User: The target is the protein component of ribonuclease P from an unclassified Demequina: MRRGSRSGRKTMVVYVERTGDASSIAGFAVSRAVGVAVVRNRVKRRLRAIAAELLPTLPAGTHLVVRALPPAAGSSYETLRRDLRDAASSALRKASL
The starting design is a 69-residue minibinder: SSEREREFEREFERIMEEIDREGPTPEGLKKFIKFIRRLKEGGASKEEIEKIIRKFNQRGKFFFFILLI

Computed backbone of the complex, before any changes:
């Protein structure tokens, strides 16, 4: 049984695990590597907004972990949005196979 | 009841200390997700789980969580 898959983009790495759990949850790491507190808070706010839009569309029983990479600090909102969407979709496809 | 609550409180604090010590690694975040799953299996209500996630997010400088149920 496949337990987890990962997919990387410029601004983040996404880890996905499909479980028998009926619920889904996502966790986002924005470590010191991304920047100082002001920078991290901005990235967190942007990722939170993108996640609110994207995560309701994911399959039930999805556990998602996202690790922001240093380029997230300087990238546009649309780049973050595309990266999260594309990496999550890619990781989910791998978990299905 | 109060014994179960104390057990959950201890586990919550242990996870927070680990993440504070090591930073938010994928493995550390997965531990919190497993903790939430165990709470659900132990009978925790949706409202209790949402409250716990809010507490975790308020303390986290380097992470945040979103519940999808």
């Amino acid at each position: 049984m496949r337990r987890g898959s990962r997919s990387g983009r410029k601004t983040m790495v996404v880890y996905v695990e499909r479980t028998g759990d009926a619920s889904s949850i996502a966790g986002f790491a924005v470590s010191r590597a991304v920047g100082v507190a002001v920078v991290r808070n901005r990235v967190k706010r942007r990722l939170r907004a993108i996640a609110a839009e994207l995560l309701p569309t994911l399959p039930a029983g999805t556990h998602l972990v996202v690790r922001a990479l240093p380029p997230a600090a300087g990238s546009s909102y649309e780049t973050l949005r595309r990266d999260l969407r594309d990496a999550a979709s890619s990781a989910l496809r791998k978990a299905s196979l | 009841s109060s014994e179960r609550e104390r057990e959950f409180e201890r586990e919550f604090e242990r996870i927070m200390e680990e993440i504070d010590r090591e930073g938010p690694t994928p493995e550390g975040l997965k531990k919190f997700i497993k903790f939430i799953r165990r709470l659900k299996e132990g009978g925790a209500s949706k409202e209790e789980i949402e409250k716990i996630i809010r507490k975790f997010n308020q303390r986290g400088k380097f992470f945040f969580f979103i519940l999808l149920i």
How does it sit?

Advisor: The binder's C-terminal strand pairs with a target strand: binder F62, F64, I66 and L68 form backbone hydrogen bonds with target V30, F28, A26 and S24, respectively. Binder P24 and the second helix, including P26, L29 and I33, cover the neighbouring sheet. All structures and binding changes here come from a prediction model, not from measurement.

User: True or false: K61P with I66L is predicted to cost the binder some binding.

Advisor: True, predicted binding drops. Proline at 61 loses the backbone hydrogen bond to target K44. L66 rests against target I25, giving up isoleucine's hold on A26 and L55. Binder F62 also unpairs from target V30, suggesting a loosened strand.

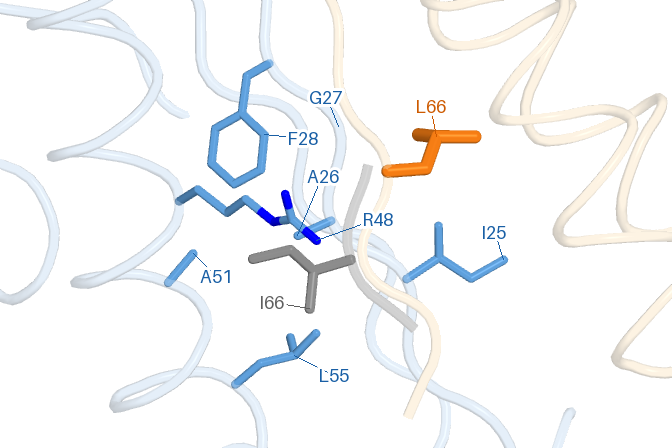
I66L near target I25, A26 and L55, with the old side chain gray, the new one orange and target residues blue. The close-ups each come from a single predicted structure, whose polar contacts are dashed; the text goes by what most predictions agree on, which may be fewer bonds.

User: Is predicted binding better after F62V and L68W?

Advisor: No, it is worse. Both ends of the pairing come undone, at target V30 and S24, and the binder shifts. V62 reaches only target A29, while the bulky W68 lies against target I25.

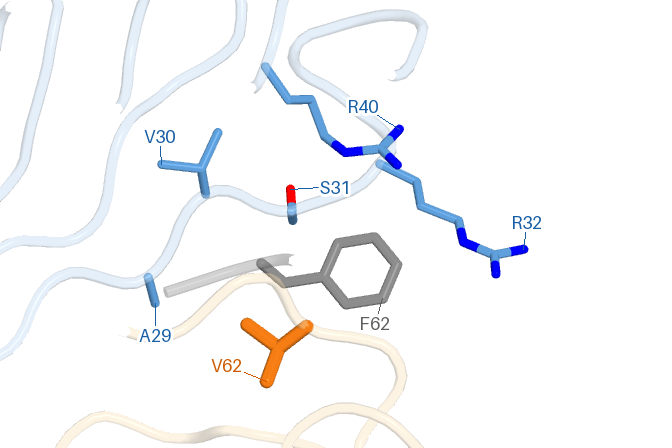
F62V with target A29, V30, S31, R32 and R40.

User: How do L29R and K61R affect the modelled bound state?

Advisor: It is greatly destabilised, with no reliable placement of the binder. In the reference, the best design so far, L29 nestles against target G27, F28, A29 and V65. A charge probably suits that nonpolar patch poorly, though K61R may contribute.

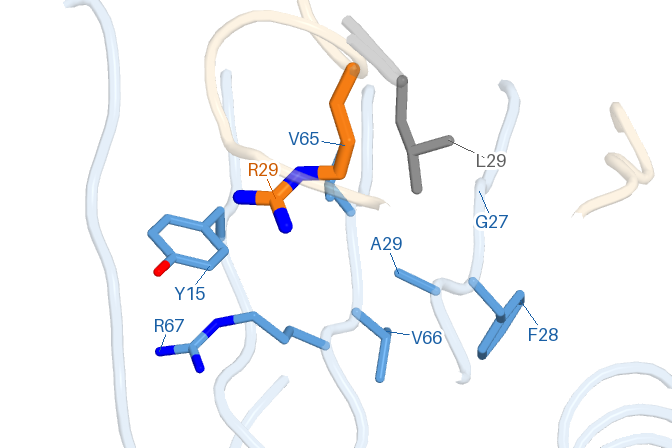
L29R laid onto the earlier pose, with target G27, F28, A29 and V65.

User: Is the I66W, L68S variant expected to bind worse?

Advisor: Yes, far worse, and its position becomes uncertain. Both original side chains touch target L55. Tryptophan may be too large there, and serine too small and polar.

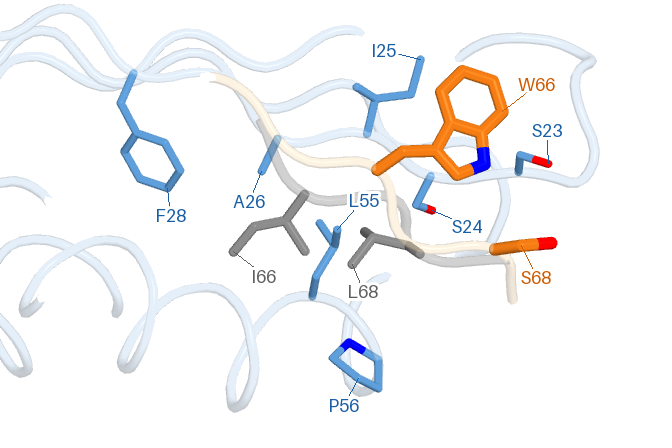
I66W and L68S with target S24, A26 and L55.

User: With P24K and F62I, is predicted binding tighter or looser than the reference's?

Advisor: Much looser, with no trustworthy pose to inspect. The reference sets P24 against target A29 and S31, and F62 against target S31, R32 and R40. Losing both rings plausibly unseats this end.

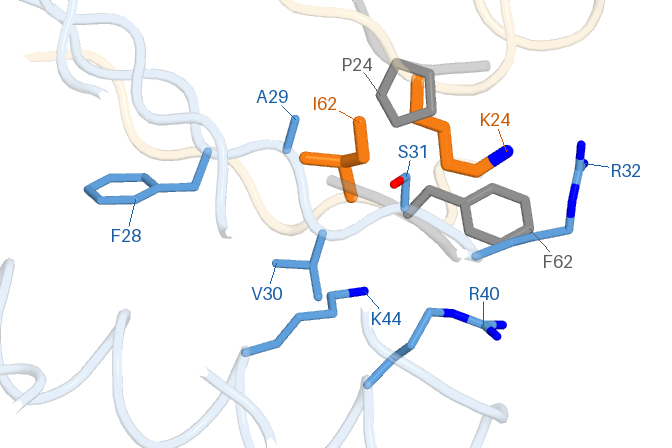
F62I and P24K laid onto the earlier pose, with target A29, S31, R32 and R40.

User: True or false: I66H with L68F would weaken predicted binding.

Advisor: True, severely. No arrangement stands out as likely. Rings replace the two aliphatic side chains that meet target L55, so poor fit is a reasonable guess.

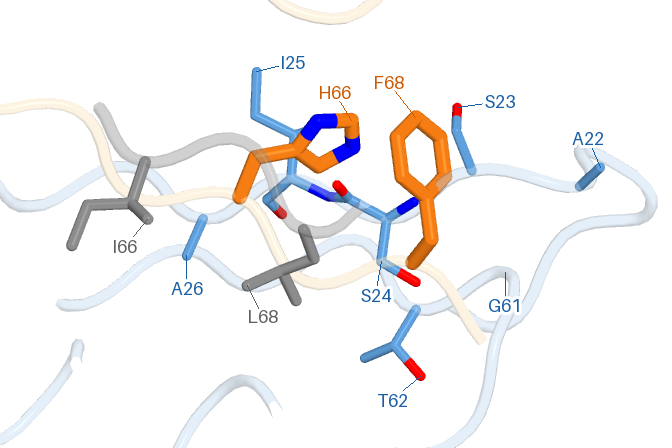
L68F and I66H laid onto the earlier pose, with target S24, I25 and A26.

User: Does computed binding improve after K61G and I66K?

Advisor: No, it is far worse, and the model cannot place the binder with confidence. Lysine brings charge to the hydrophobic contact with target L55, and glycine may slacken the loop that bonds to target K44. Either could be responsible.

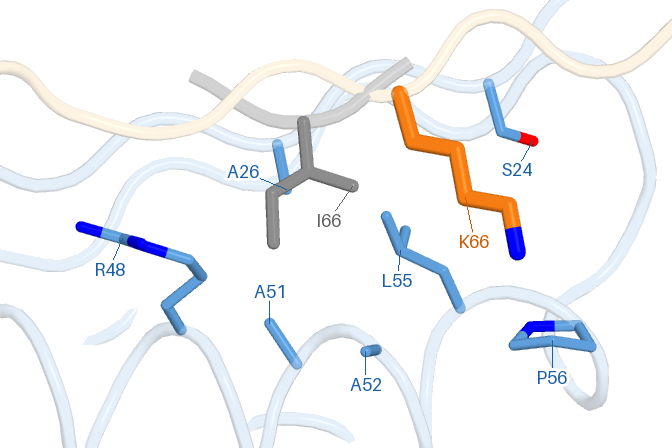
I66K with target A26, A52 and L55.

User: What do F62L and F64T do to the predicted bound state?

Advisor: They destabilise it. L62 still touches target R40 but unpairs from V30. The short T64 stays paired with target F28, yet lacks phenylalanine's reach to target K44, L47 and R48.

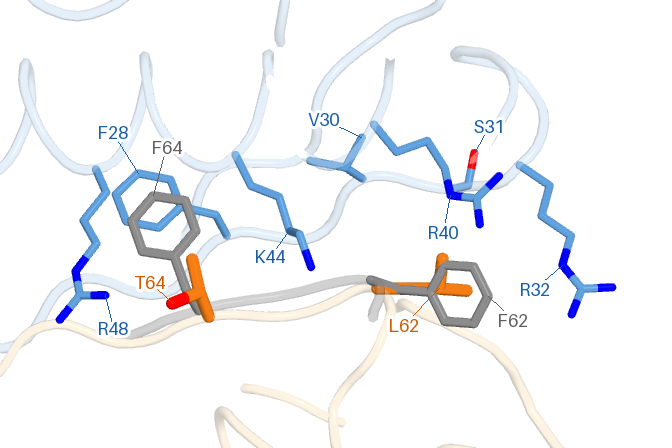
F64T and F62L with target F28, V30, R40, K44 and R48.

User: Is F62L with F64M expected to bind worse than the reference?

Advisor: Yes, worse. Both backbone bonds, to target V30 and F28, survive, but the packing of both phenylalanines disappears, as does binder G60's bond to target K44. Pairing these two residues is apparently not enough.

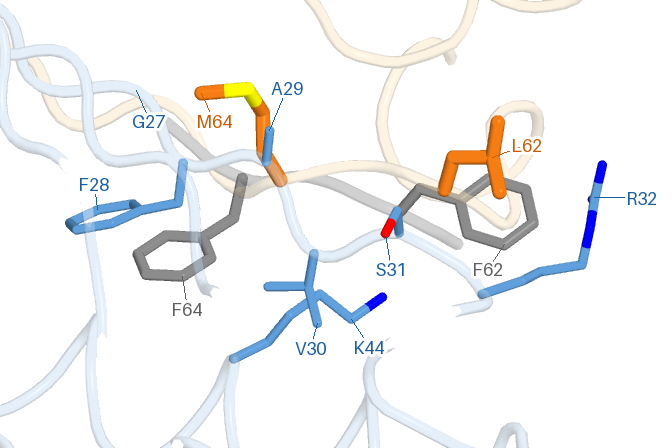
F62L and F64M with target F28, V30, S31, R32 and K44.

User: Do G60D and I66F tighten or loosen predicted binding?

Advisor: They loosen it. D60 only grazes target K44, losing glycine's backbone bond and forming no salt bridge despite the opposite charge. F66 leaves target A26 and L55 for I25, and binder L29 loses part of its contact with the sheet.

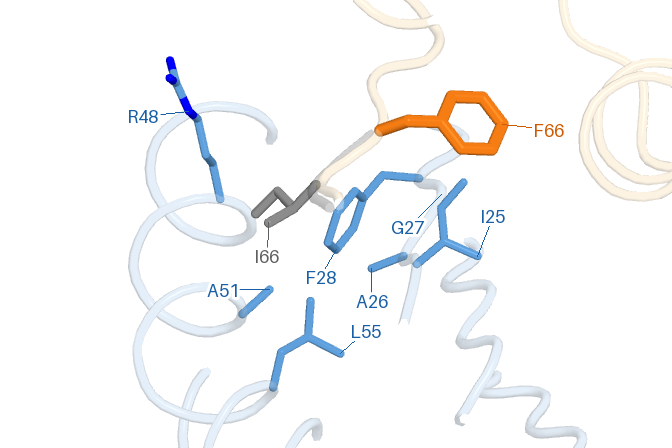
I66F with target I25, A26 and L55.

User: True or false: P26V with F65E would cost some predicted binding.

Advisor: False, it gains predicted binding and becomes the reference. V26 keeps proline's contacts with target Y15 and R67 and adds target V65. F65 lay against target I25 and G27, whereas E65 forms salt bridges with target K44 and R48 and takes over the backbone bond to F28.

The strand has evidently slipped by one residue, so binder F63 now pairs with target V30, and F62 moves to target A37. Glutamate suits the basic helix it faces, though the gain cannot be divided between the changes.

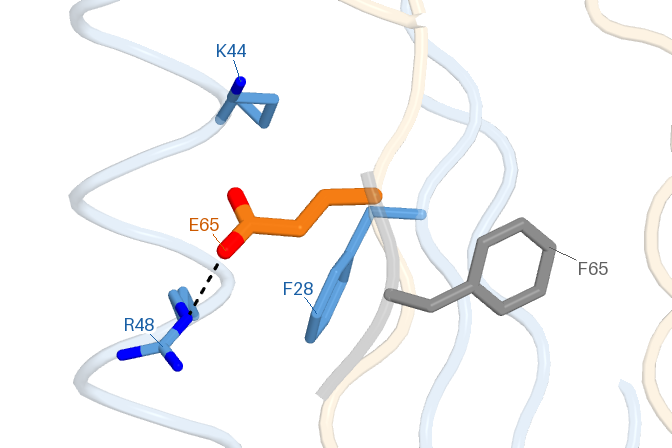
F65E with target F28, K44 and R48, the old binder laid onto the new pose.

User: Is predicted binding better after R37Y and F63H?

Advisor: No, much worse. Y37 touches target D21, giving up arginine's salt bridge to target E17 and its contacts with T19 and H63. H63 on the binder stays paired with target V30 but trades R32 and R40 for K44. Both losses may matter.

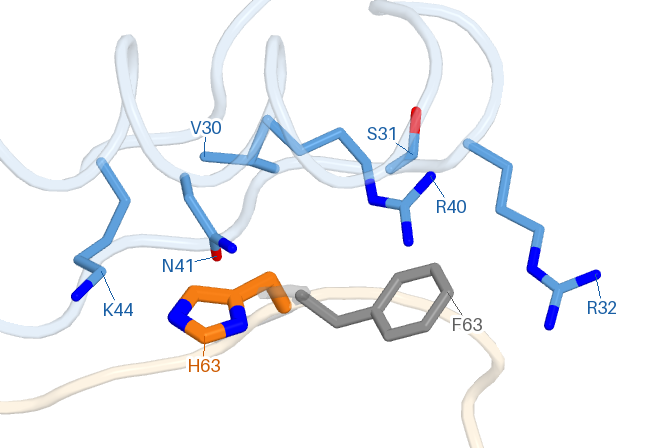
F63H with target V30, R32, R40 and K44.

User: How does the modelled bound state respond to K34R and F63E?

Advisor: It is stabilised, making this the new reference. E63 keeps the backbone bond to target V30 and adds salt bridges to target R32 and R40, which phenylalanine could only lean on. Neither residue at 34 touches the target consistently. Charge pairing is therefore the likelier explanation, although F63E is not tried alone.

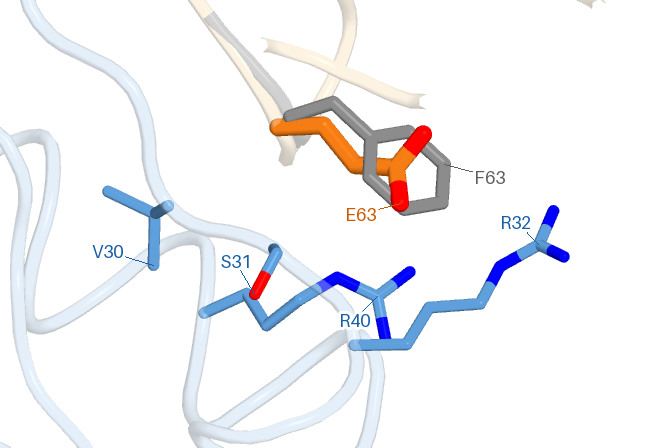
F63E with target V30, R32 and R40.

User: Is the P24G, F62L variant expected to bind worse?

Advisor: Yes, far worse. Glycine loses proline's contacts with target A29 and S31, and L62 leaves target A37 and N41 for S31. The binder shifts, bringing its E41 near the like-charged target D21.

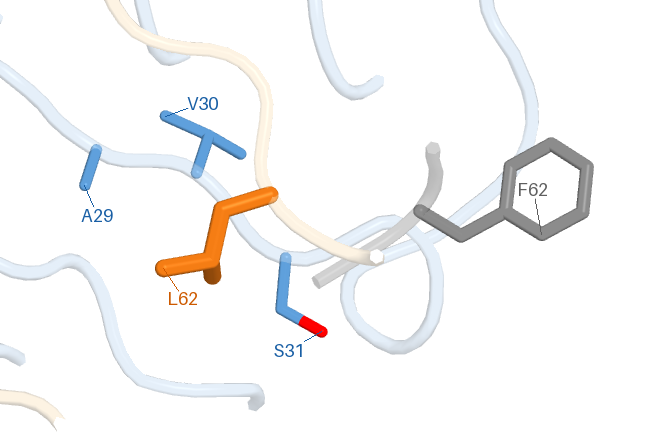
F62L with target A29, V30 and S31, the old binder laid onto the new pose.

User: With K30M and I69Q, is predicted binding tighter or looser?

Advisor: Looser. M30 extends lysine's contact with target Y15 to E17, H63, L64 and V65, while Q69 keeps isoleucine's contacts with target S24 and L55. Those contacts do not explain the decline. Binder P24 lifting off target A29 and S31 might, as might a polar side chain beside L55.

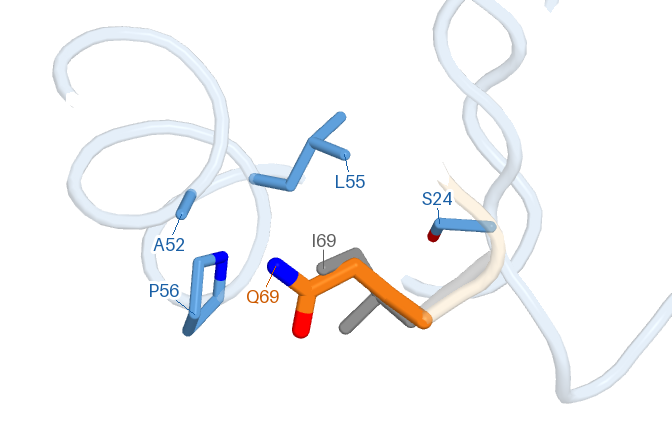
I69Q with target S24, A52 and L55.

User: True or false: F62V with L68Y would reduce predicted binding.

Advisor: True, sharply. Y68 touches target I25 just as leucine does, but V62 abandons target A37 and N41 for A29. Binder P24 leaves target A29 and S31, suggesting disruption beyond the changed sites.

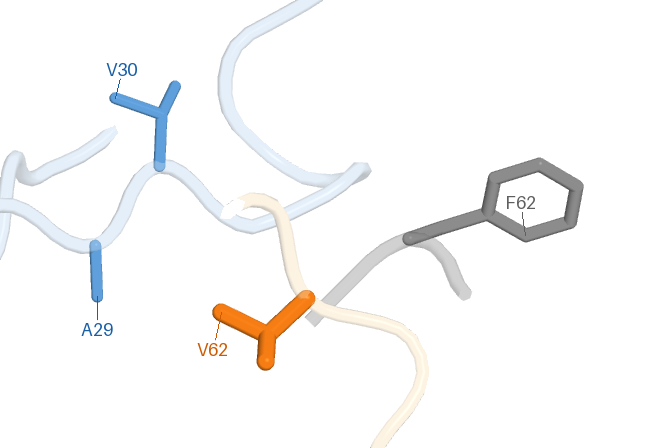
F62V with target A29 and V30, the old binder laid onto the new pose.

User: Does computed binding improve after P24G and K61D?

Advisor: No, it is far worse. G24 again loses target A29 and S31. D61 forfeits the backbone bond to target K44 and only brushes R32, so an added acid does not automatically find a basic partner.

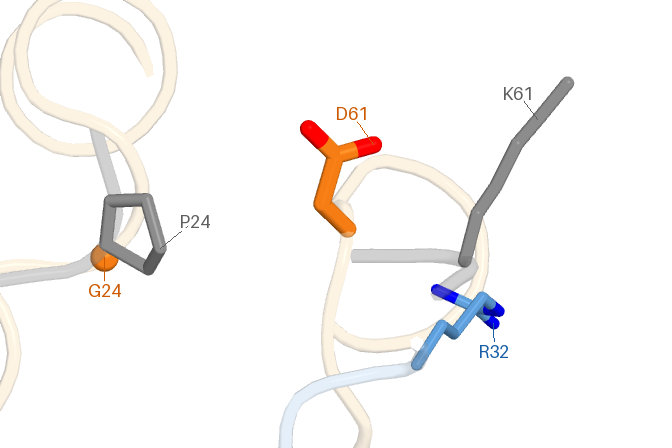
P24G and K61D with target R32, the old binder laid onto the new pose.

User: What do R37M and F62W do to the predicted bound state?

Advisor: They destabilise it greatly. M37 moves from target T19 and H63 to I25. W62, despite its size, loses target A37 and N41 and only skims V30 and S31. Binder P24 again comes off its site.

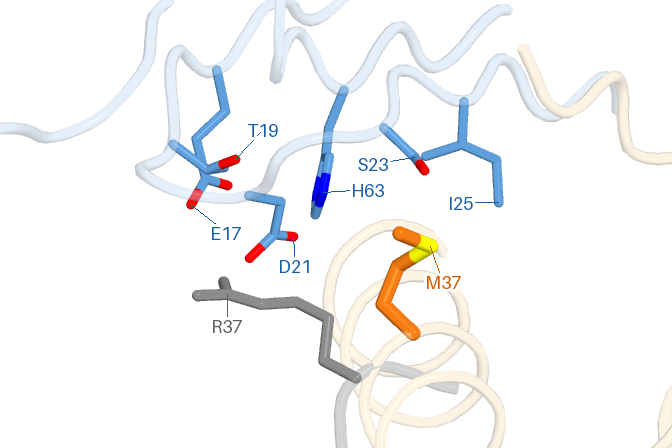
R37M with target T19, I25 and H63.

User: Which design comes out best?

Advisor: The one carrying P26V, F65E, K34R and F63E, with a confidently modelled interface and far better predicted binding than the start.
Its sequence is: SSEREREFEREFERIMEEIDREGPTVEGLKKFIRFIRRLKEGGASKEEIEKIIRKFNQRGKFEFEILLI

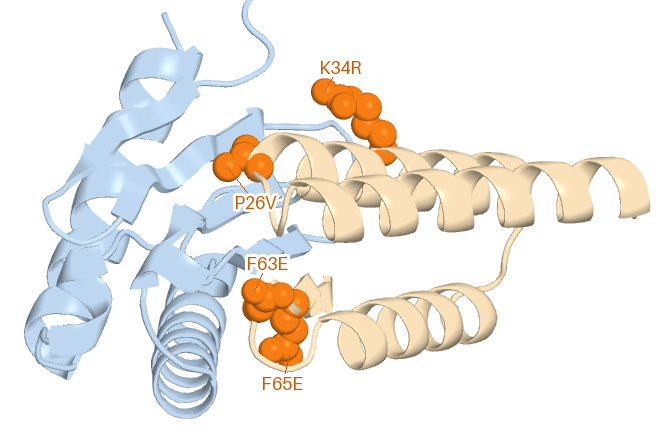
The final complex, with the target pale blue, the binder pale orange and side chains that differ from the start as orange spheres.

User: What does this target want from a binder?

Advisor: The predictions favor a strand paired through binder positions 63, 65, 67 and 69 with target V30, F28, A26 and S24. They favor glutamates at 63 and 65, facing target R32 and R40, and K44 and R48, respectively. Further along, aliphatic L67 and I69 meet target A52 and L55.

Over the sheet, they favor compact nonpolar side chains at binder P24, V26, L29 and I33, with R37 beside target T19 and H63. In the loop, they favor keeping F62 and K61's backbone bond to target K44.

Variants that replace binder P24 or F62, put a charge at 29, or put rings at 66 or 68 all fare worse in the predictions. The changes come in pairs, so these are cautions rather than individual verdicts. Extra bulk is no reliable help, and acids appear useful where they actually reach the target's basic side chains.